# Fitting a nanobody to Immunity protein 22

Immunity protein 22, from Pseudomonadota, presents a site where aromatic and aliphatic side chains lie among charged groups and exposed backbone. A binder must cover the nonpolar surface while leaving the polar groups with partners, whether protein or water.

Target sequence: MNKIDYSDDDDFYDQGFEHKGFVSIWIGLSNDKTDMDIDVLQNLCGVGYYELNNQEINHLDFGLVPIDFLIKDLSYSDTFVDHFMHYSRLKGIDHGRWIIAQYDFKYDPLKIKRPIQNDPIFIGYFHYLTME

Starting nanobody: EVQLQESGGGLVQAGGSLRLSCAASGSIADVQFMGWYRQAPGKQREVVAVISASGSTLYVDSVKGRFTISRDNAKNTVYLQMNSLKPEDTAVYYCNVEFRGTSFLSEWGKGTLVTVSS

Co-folded model of the target and the binder:
């Protein structure tokens, strides 16, 4: 599947997800979504505009791994990992193949107008802290 | 562009040891995971071991207790210490890096042959 340009959508810039101090996190369960020519947030999660420099992806070709292995070493993860692990367990997600984090972003699937794929799974948004 | 260079392969008798090295060079910013994979003749490539930037490790069950992965982040070099080698460990061993970034980018080495004779 190739990238699709959604910039003509009526709500492309107007979804209201940009929000400093929050990180939104998804867990990917399958390898077939790691096609290099796809934009995960736009193509699979219904997101319009997002700041690419605020996105981090951890991926490895090992099969399913514990999700704490995937979240480790993401920026500022020591400030939100406990809340992330709590919500991931509530959703029954203990393992994954990849993780995507969008910083300064507060995703709300109830505001999405395009279809949302079942994979990656949105875990939640979490407050994070930067060091001084 | 990242370049990966494996070394340390060779012929060894069963029960012996080898140490593989893989140095990453070029645009090495944000290398997150480094790992070793292997492919035996006529088989699909399989994971052996992976190590994160913080030093967390994962191993396939068949090598646990015998192989140790380690990494030198300052040199972007990953090592695989292979002890108690068995003939079924015979394969071409490939170095792999995965980047923390905005895409699913990875790079593969050319491979180094390990032959374990009985």
């Amino acid at each position: 599947m190739n990238k699709i340009d959604y910039s003509d959508d009526d709500d492309f810039y107007d979804q209201g997800f940009e929000h400093k101090g929050f990180v939104s996190i998804w867990i990917g369960l399958s390898n077939d979504k790691t096609d290099m020519d796809i934009d995960v947030l736009q193509n699979l999660c219904g997101v319009g505009y997002y700041e690419l420099n605020n996105q981090e992806i951890n991926h490895l070709d090992f099969g399913l791994v514990p999700i704490d292995f995937l979240i480790k070493d993401l920026s500022y993860s020591d400030t939100f990992v406990d809340h992330f692990m709590h919500y991931s367990r509530l959703k029954g997600i203990d393992h994954g193949r990849w993780i995507i984090a969008q910083y300064d972003f507060k995703y709300d699937p109830l505001k999405i107008k395009r279809p949302i794929q079942n994979d990656p799974i949105f875990i939640g948004y979490f407050h994070y802290l930067t060091m001084e | 562009e990242v370049q990966l260079q494996e070394s340390g392969g060779g012929l060894v008798q069963a029960g012996g040891s080898l140490r593989l090295s893989c140095a990453a060079s070029g645009s090495i910013a944000d290398v997150q995971f480094m790992g070793w994979y292997r492919q035996a003749p006529g088989k699909q490539r399989e994971v052996v071991a992976v190590i994160s930037a913080s030093g967390s490790t994962l191993y396939v069950d068949s090598v646990k207790g015998r192989f140790t992965i380690s990494r030198d982040n300052a040199k972007n070099t990953v090592y695989l210490q292979m002890n108690s080698l068995k003939p079924e460990d015979t394969a071409v061993y490939y170095c792999n890096v995965e980047f923390r970034g905005t895409s699913f980018l990875s790079e593969w080495g050319k491979g180094t042959l390990v032959t374990v004779s009985s």

All structures and outcomes here are computed rather than measured, and real binding may differ. Numbering runs sequentially along each chain and follows no antibody scheme. Target residues are labelled as such, and all others belong to the nanobody.

In the starting model, F33 of the first binding loop, CDR1, lies against target N58, H59, L60 and F69. CDR2 covers target L60, F62, V65 and F69 and reaches target K72 and D73, while CDR3 pairs with the backbone of target I57. Each mutant is made from the best design so far, called the baseline, and compared with it.

## 1. S54I, S56K and L58E

Scoring S54I, S56K and L58E together suggests much poorer predicted binding. In the baseline, S54 hydrogen-bonds to target D73, S56 to target K72, and L58 rests on target F62, V65 and F69. The mutant cannot be placed reliably, but it removes both hydroxyls, brings like charges together and puts a carboxylate at a nonpolar patch. Any of these could contribute.

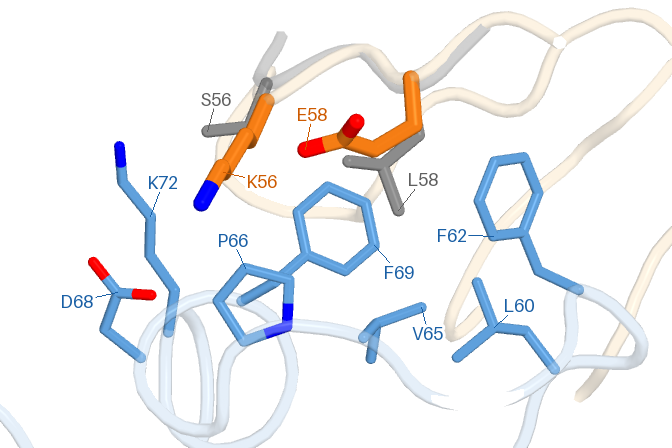
L58E and S56K are laid onto the earlier pose near target F62, V65, F69 and K72, with old side chains gray, new ones orange and target residues blue. Dashes in these pictures mark polar contacts in a single prediction; the text goes by what most predictions agree on, which may be fewer bonds.

## 2. F33Y and S52R

The predicted effect of F33Y with S52R on affinity is strongly detrimental. Both original residues touch target F69, and the mutant has no dependable binding geometry. An added hydroxyl or a long arginine may disturb this shared packing.

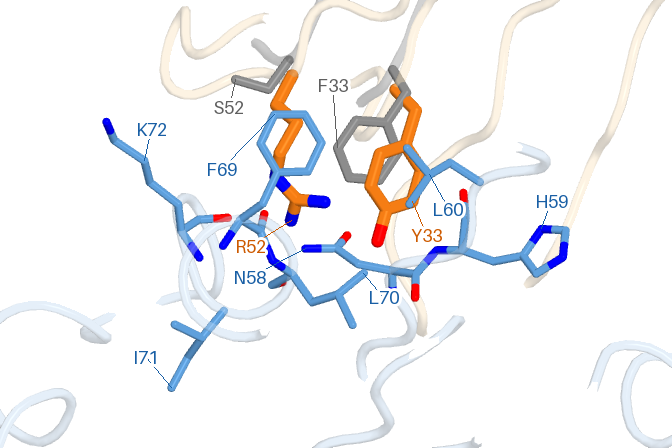
F33Y and S52R are overlaid on the earlier pose beside target N58, H59, L60 and F69.

## 3. S54R

Per the model, S54R probably impairs recognition of the target. Serine bonds to target D73 through both its backbone and its side chain. Arginine offers a complementary charge, yet no clear pose emerges, which suggests that compact hydrogen-bond geometry matters more here than charge.

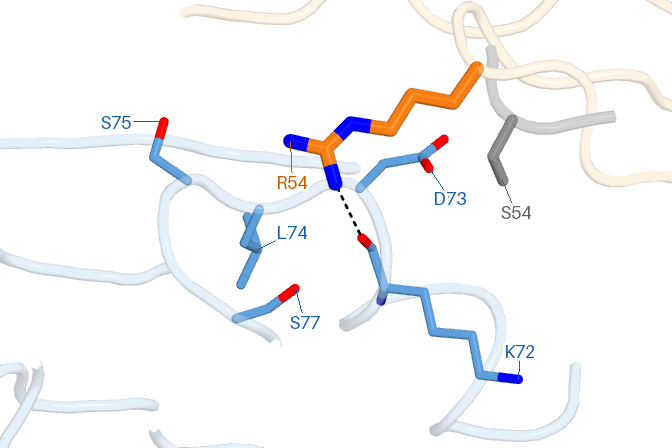
S54R is shown with target K72, D73, L74 and S75.

## 4. S103D

Scoring S103D suggests poorer binding in the model. S103 only grazes target M36 and I57, and the mutant's placement is uncertain, so the contacts do not explain the loss.

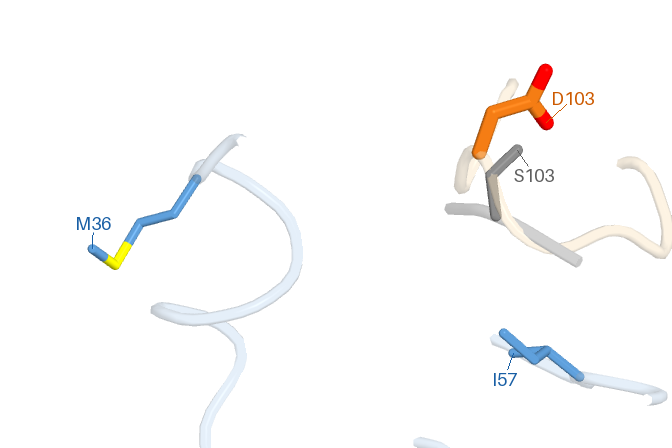
S103D is shown beside target M36 and I57.

## 5. S52Y and F99Y

The expected effect of S52Y with F99Y on affinity is severely detrimental. S52 sits against target F69, whereas F99 merely brushes target I57. Bulk at position 52 is a plausible cause, but the mutant yields no trustworthy complex and the two substitutions cannot be separated.

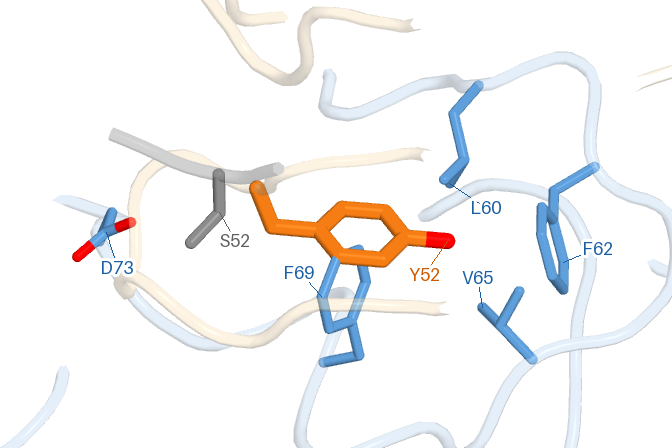
S52Y is superimposed on the earlier pose near target L60, F62, F69 and D73.

## 6. A53R and L105R

Per the model, A53R with L105R probably enhances recognition, and this mutant becomes the baseline. Position 53 skims target D73 before and after, position 105 has no steady contact in either form, and Q32 loses its packing against target N58. These contacts do not explain the gain. General attraction between the arginines and the acidic target is one possibility.

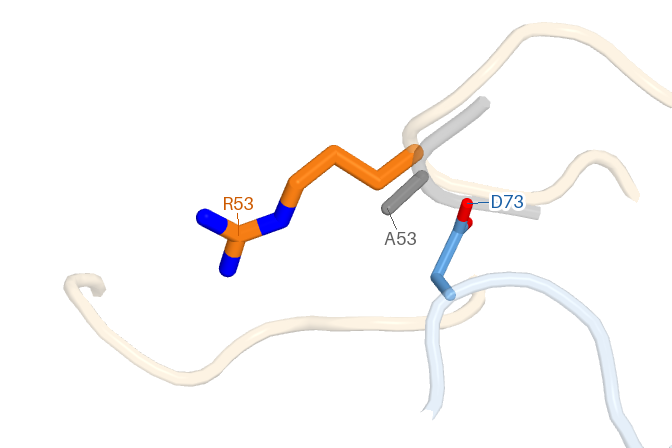
A53R is shown next to target D73.

## 7. F104Y

Scoring F104Y suggests weaker predicted binding, so phenylalanine stays. F104 nestles among target T34, V40, I57, H59 and W98, but tyrosine keeps only the histidine contact. E98 also loses a hydrogen bond to target H59, although Q32 regains target N58. This largely nonpolar pocket seems to accommodate the extra hydroxyl poorly.

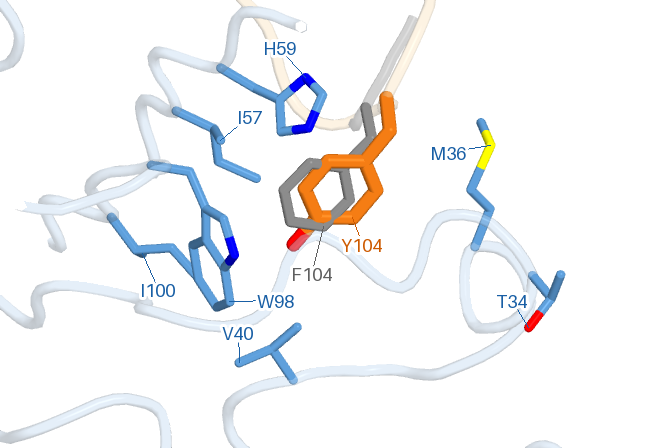
F104Y is shown among target T34, V40, I57, H59 and W98.

## 8. T102S

Essentially no effect on affinity is expected from T102S, and the baseline stands. Serine touches target L52 and Q55 just as threonine does, so the methyl group appears dispensable.

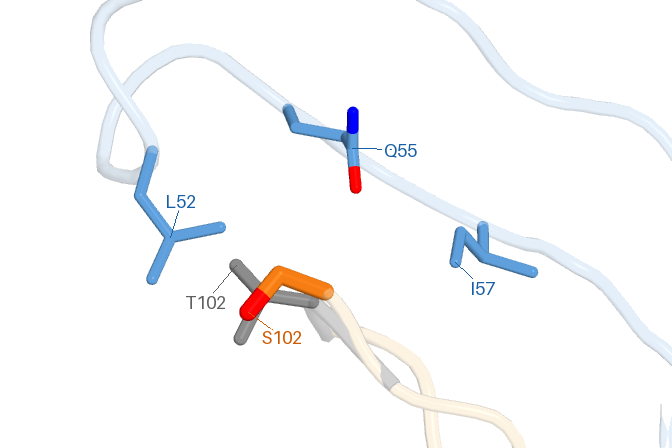
T102S is shown with target L52, Q55 and I57.

## 9. F33L, R53H and S54H

Per the model, combining F33L, R53H and S54H probably impairs recognition severely. No reliable pose remains. Leucine replaces the ring that spans target N58, H59, L60 and F69, while the histidines replace a positive charge and a bonding serine near target D73. The damage could arise in either loop.

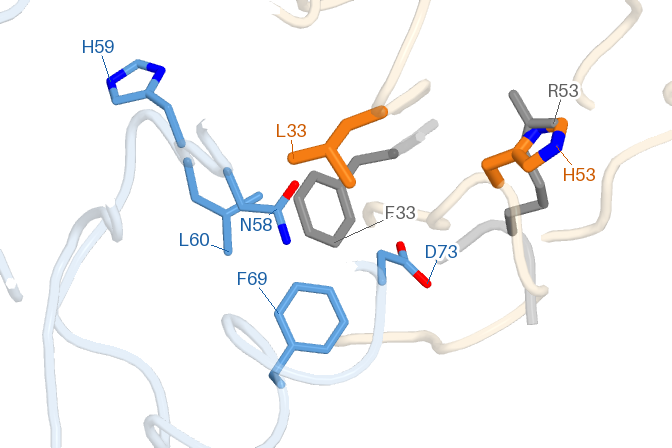
F33L and R53H are shown with target N58, H59, L60, F69 and D73.

## 10. L58I, T102E and F104L

Scoring L58I, T102E and F104L suggests far poorer modelled binding. The mutant's contacts are uncertain. Altered branching may spoil the fit of position 58 on target F62, V65 and F69, and leucine may underfill the pocket by target W98. Glutamate also brings a charge toward target L52.

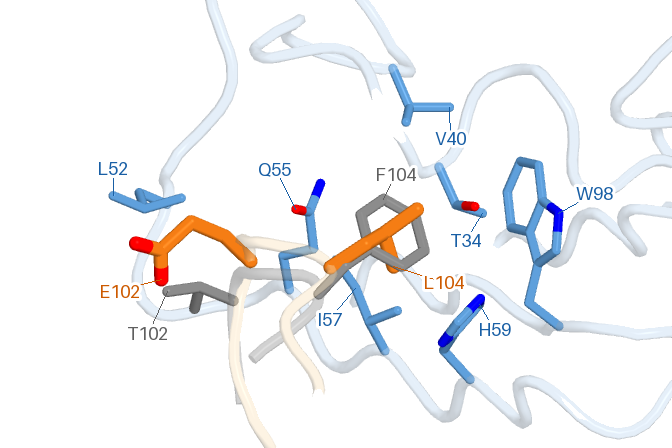
F104L and T102E are shown near target V40, L52, Q55, I57 and W98.

## 11. S52R, E98R and F104I

The predicted effect of S52R, E98R and F104I on affinity is detrimental. The arginines do find partners: R52 bonds to the backbone of target F69 and forms a salt bridge with target D73, while R98 does likewise with target H59 and D61. However, I104 loses target V40, I57 and W98, Q32 loses target D73, and F33 loses target N58. The new salt bridges apparently fail to repay these losses.

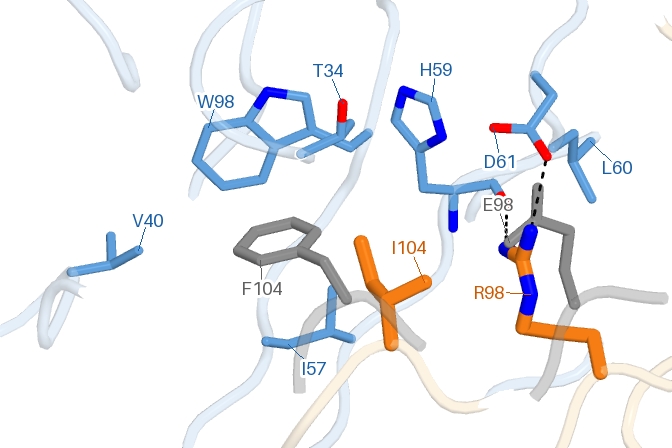
F104I and E98R are shown with target T34, V40, H59, D61 and W98.

## 12. S56L and F99I

Per the model, S56L with F99I probably leaves recognition intact, and neither is adopted. L56 lies on target F69 and K72 as serine does, and I99 remains peripheral. Gains elsewhere, including a salt bridge from R100 to target E56, bring no clear advantage.

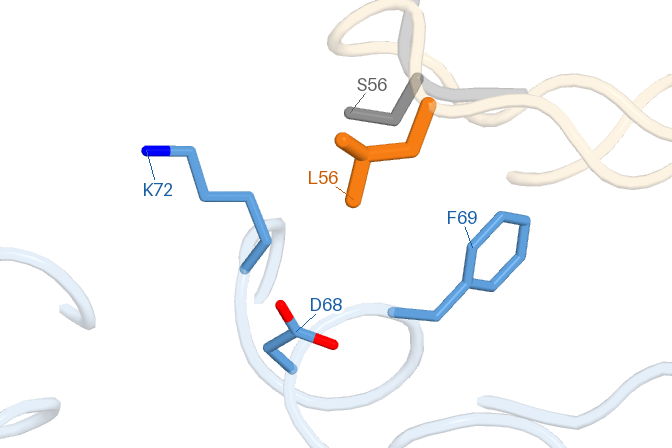
S56L is shown beside target D68, F69 and K72.

## 13. S52Q

Scoring S52Q suggests much weaker predicted binding. Serine fits against target F69, whereas glutamine gives no convincing complex. This single substitution implies that a small residue suits the position. Arginine does find room in mutant 11, but neighbouring contacts are lost there, so longer side chains may force costly adjustments.

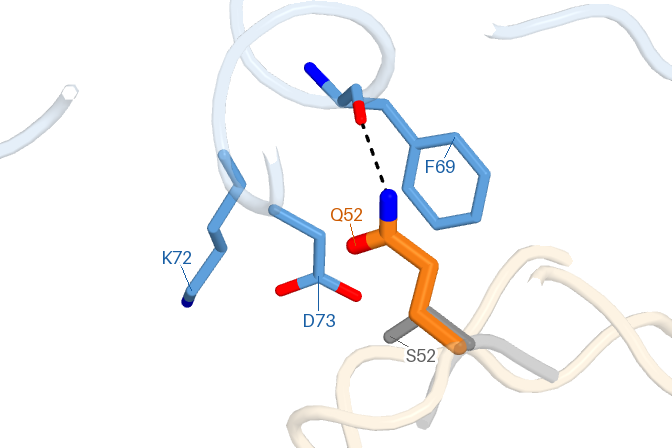
S52Q is shown with target F69, K72 and D73.

## 14. V50L and S52P

The computed effect of V50L with S52P on affinity is strongly detrimental. V50 normally meets target L60 and F62, close to where S52 meets target F69. With no settled pose to inspect, crowding by leucine and backbone strain from proline are both possible causes.

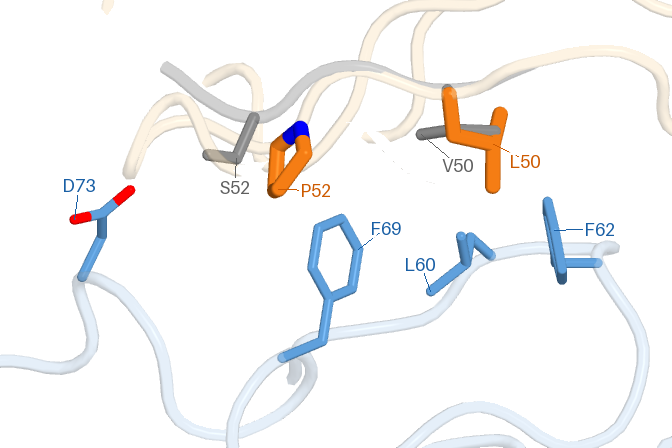
V50L and S52P are laid onto the earlier pose near target L60, F62, F69 and D73.

## 15. S56D, T57A and T102S

Per the model, S56D, T57A and T102S together probably enhance recognition, and all three enter the baseline. D56 keeps the packing on target F69 and K72 and adds a salt bridge to that lysine. A57 stays marginal, S102 keeps target L52 but loses target Q55, and V50 gains target F69. Since T102S alone is neutral, the salt bridge is an attractive explanation, although T57A may contribute.

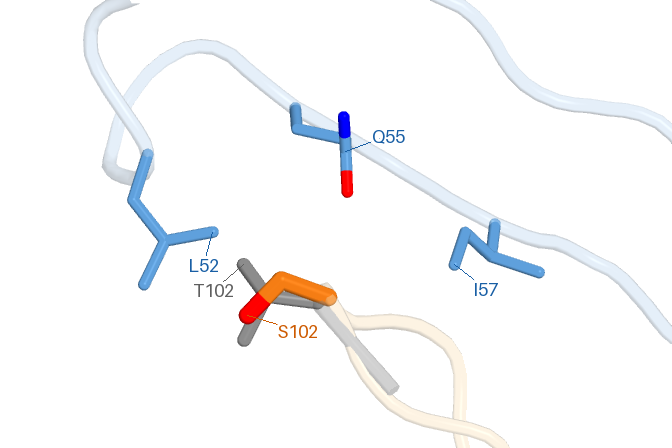
T102S is shown near target L52, Q55 and I57.

## 16. D56Y and L58G

Scoring D56Y with L58G suggests a large fall in predicted binding. Tyrosine cannot form the salt bridge to target K72, and glycine has no side chain to cover target F62, V65 and F69. Either loss could explain why the model no longer places the nanobody reliably.

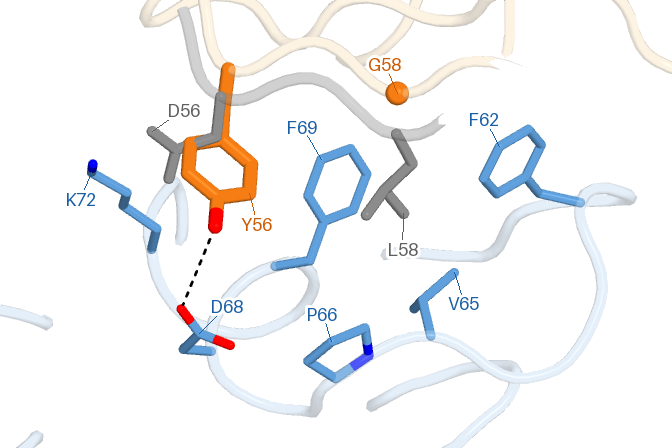
D56Y and L58G are shown with target F62, V65, F69 and K72.

## 17. Q32N, D56S and R105S

The expected effect of Q32N, D56S and R105S on affinity is detrimental. The shorter N32 hydrogen-bonds to target N58 but no longer reaches target D73. S56 trades the salt bridge to target K72 for a hydrogen bond, and position 105 still lacks a steady partner. Weaker polar anchoring is a likely cause, though no substitution is isolated.

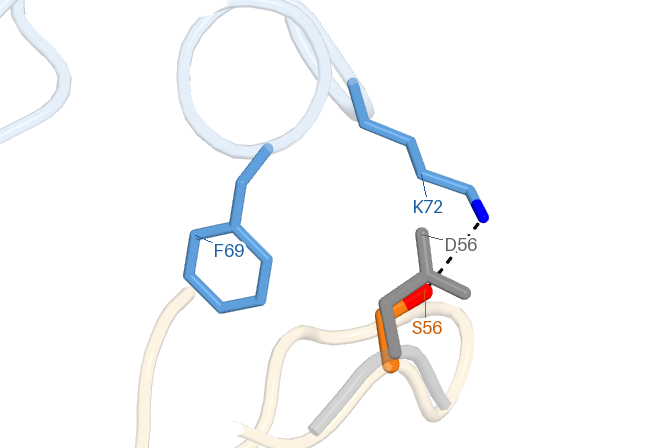
D56S is shown beside target F69 and K72.

## 18. E98S

Per the model, E98S probably enhances recognition, and it is kept. Glutamate hydrogen-bonds to target H59 and lies against target H59 and L60. Serine gives up the leucine contact but bonds to the histidine's backbone, and the backbone of R105 gains a bond to the same residue. A small, neutral side chain may let CDR3 settle against this strand while removing a negative charge near target D61.

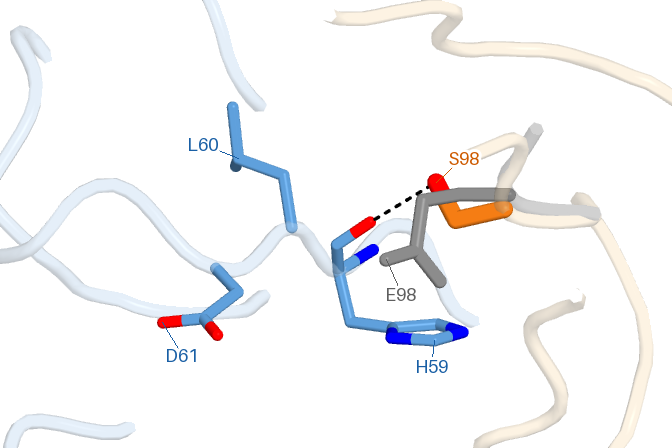
E98S is shown with target H59, L60 and D61.

## The resulting design

The best design is mutant 18, which carries A53R, S56D, T57A, E98S, T102S and L105R. It is predicted to bind far better than the starting nanobody, with moderate confidence in the modelled interface.

Final sequence: EVQLQESGGGLVQAGGSLRLSCAASGSIADVQFMGWYRQAPGKQREVVAVISRSGDALYVDSVKGRFTISRDNAKNTVYLQMNSLKPEDTAVYYCNVSFRGSSFRSEWGKGTLVTVSS

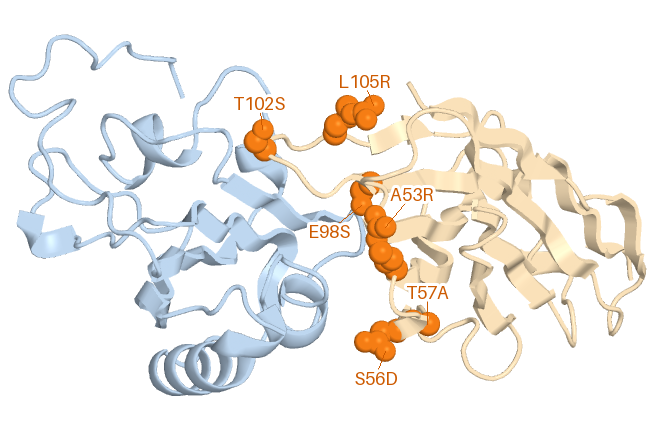
The whole final complex shows the target in pale blue and the nanobody in pale orange, with side chains that differ from the start as orange spheres.

## What this target wants from a binder

The predictions favor closely fitted nonpolar contacts. Phenylalanine suits position 104, in the pocket lined by target V40, I57, H59 and W98, where even tyrosine fares worse. F33, V50 and L58 cover the patch around target L60, F62 and F69. They appear worth preserving, although each is changed only in combination.

Around these contacts, the predictions favor small polar residues: serine at 52 against target F69, at 54 for target D73, and at 98 for the backbone of target H59. Combined substitutions also support aspartate at 56 opposite target K72, glutamine at 32 reaching target D73, and the arginines at 53 and 105. Position 102 accepts serine or threonine.

The changes to avoid are larger side chains at 52 and 54, aspartate at 103, and new salt bridges that come at the expense of established packing.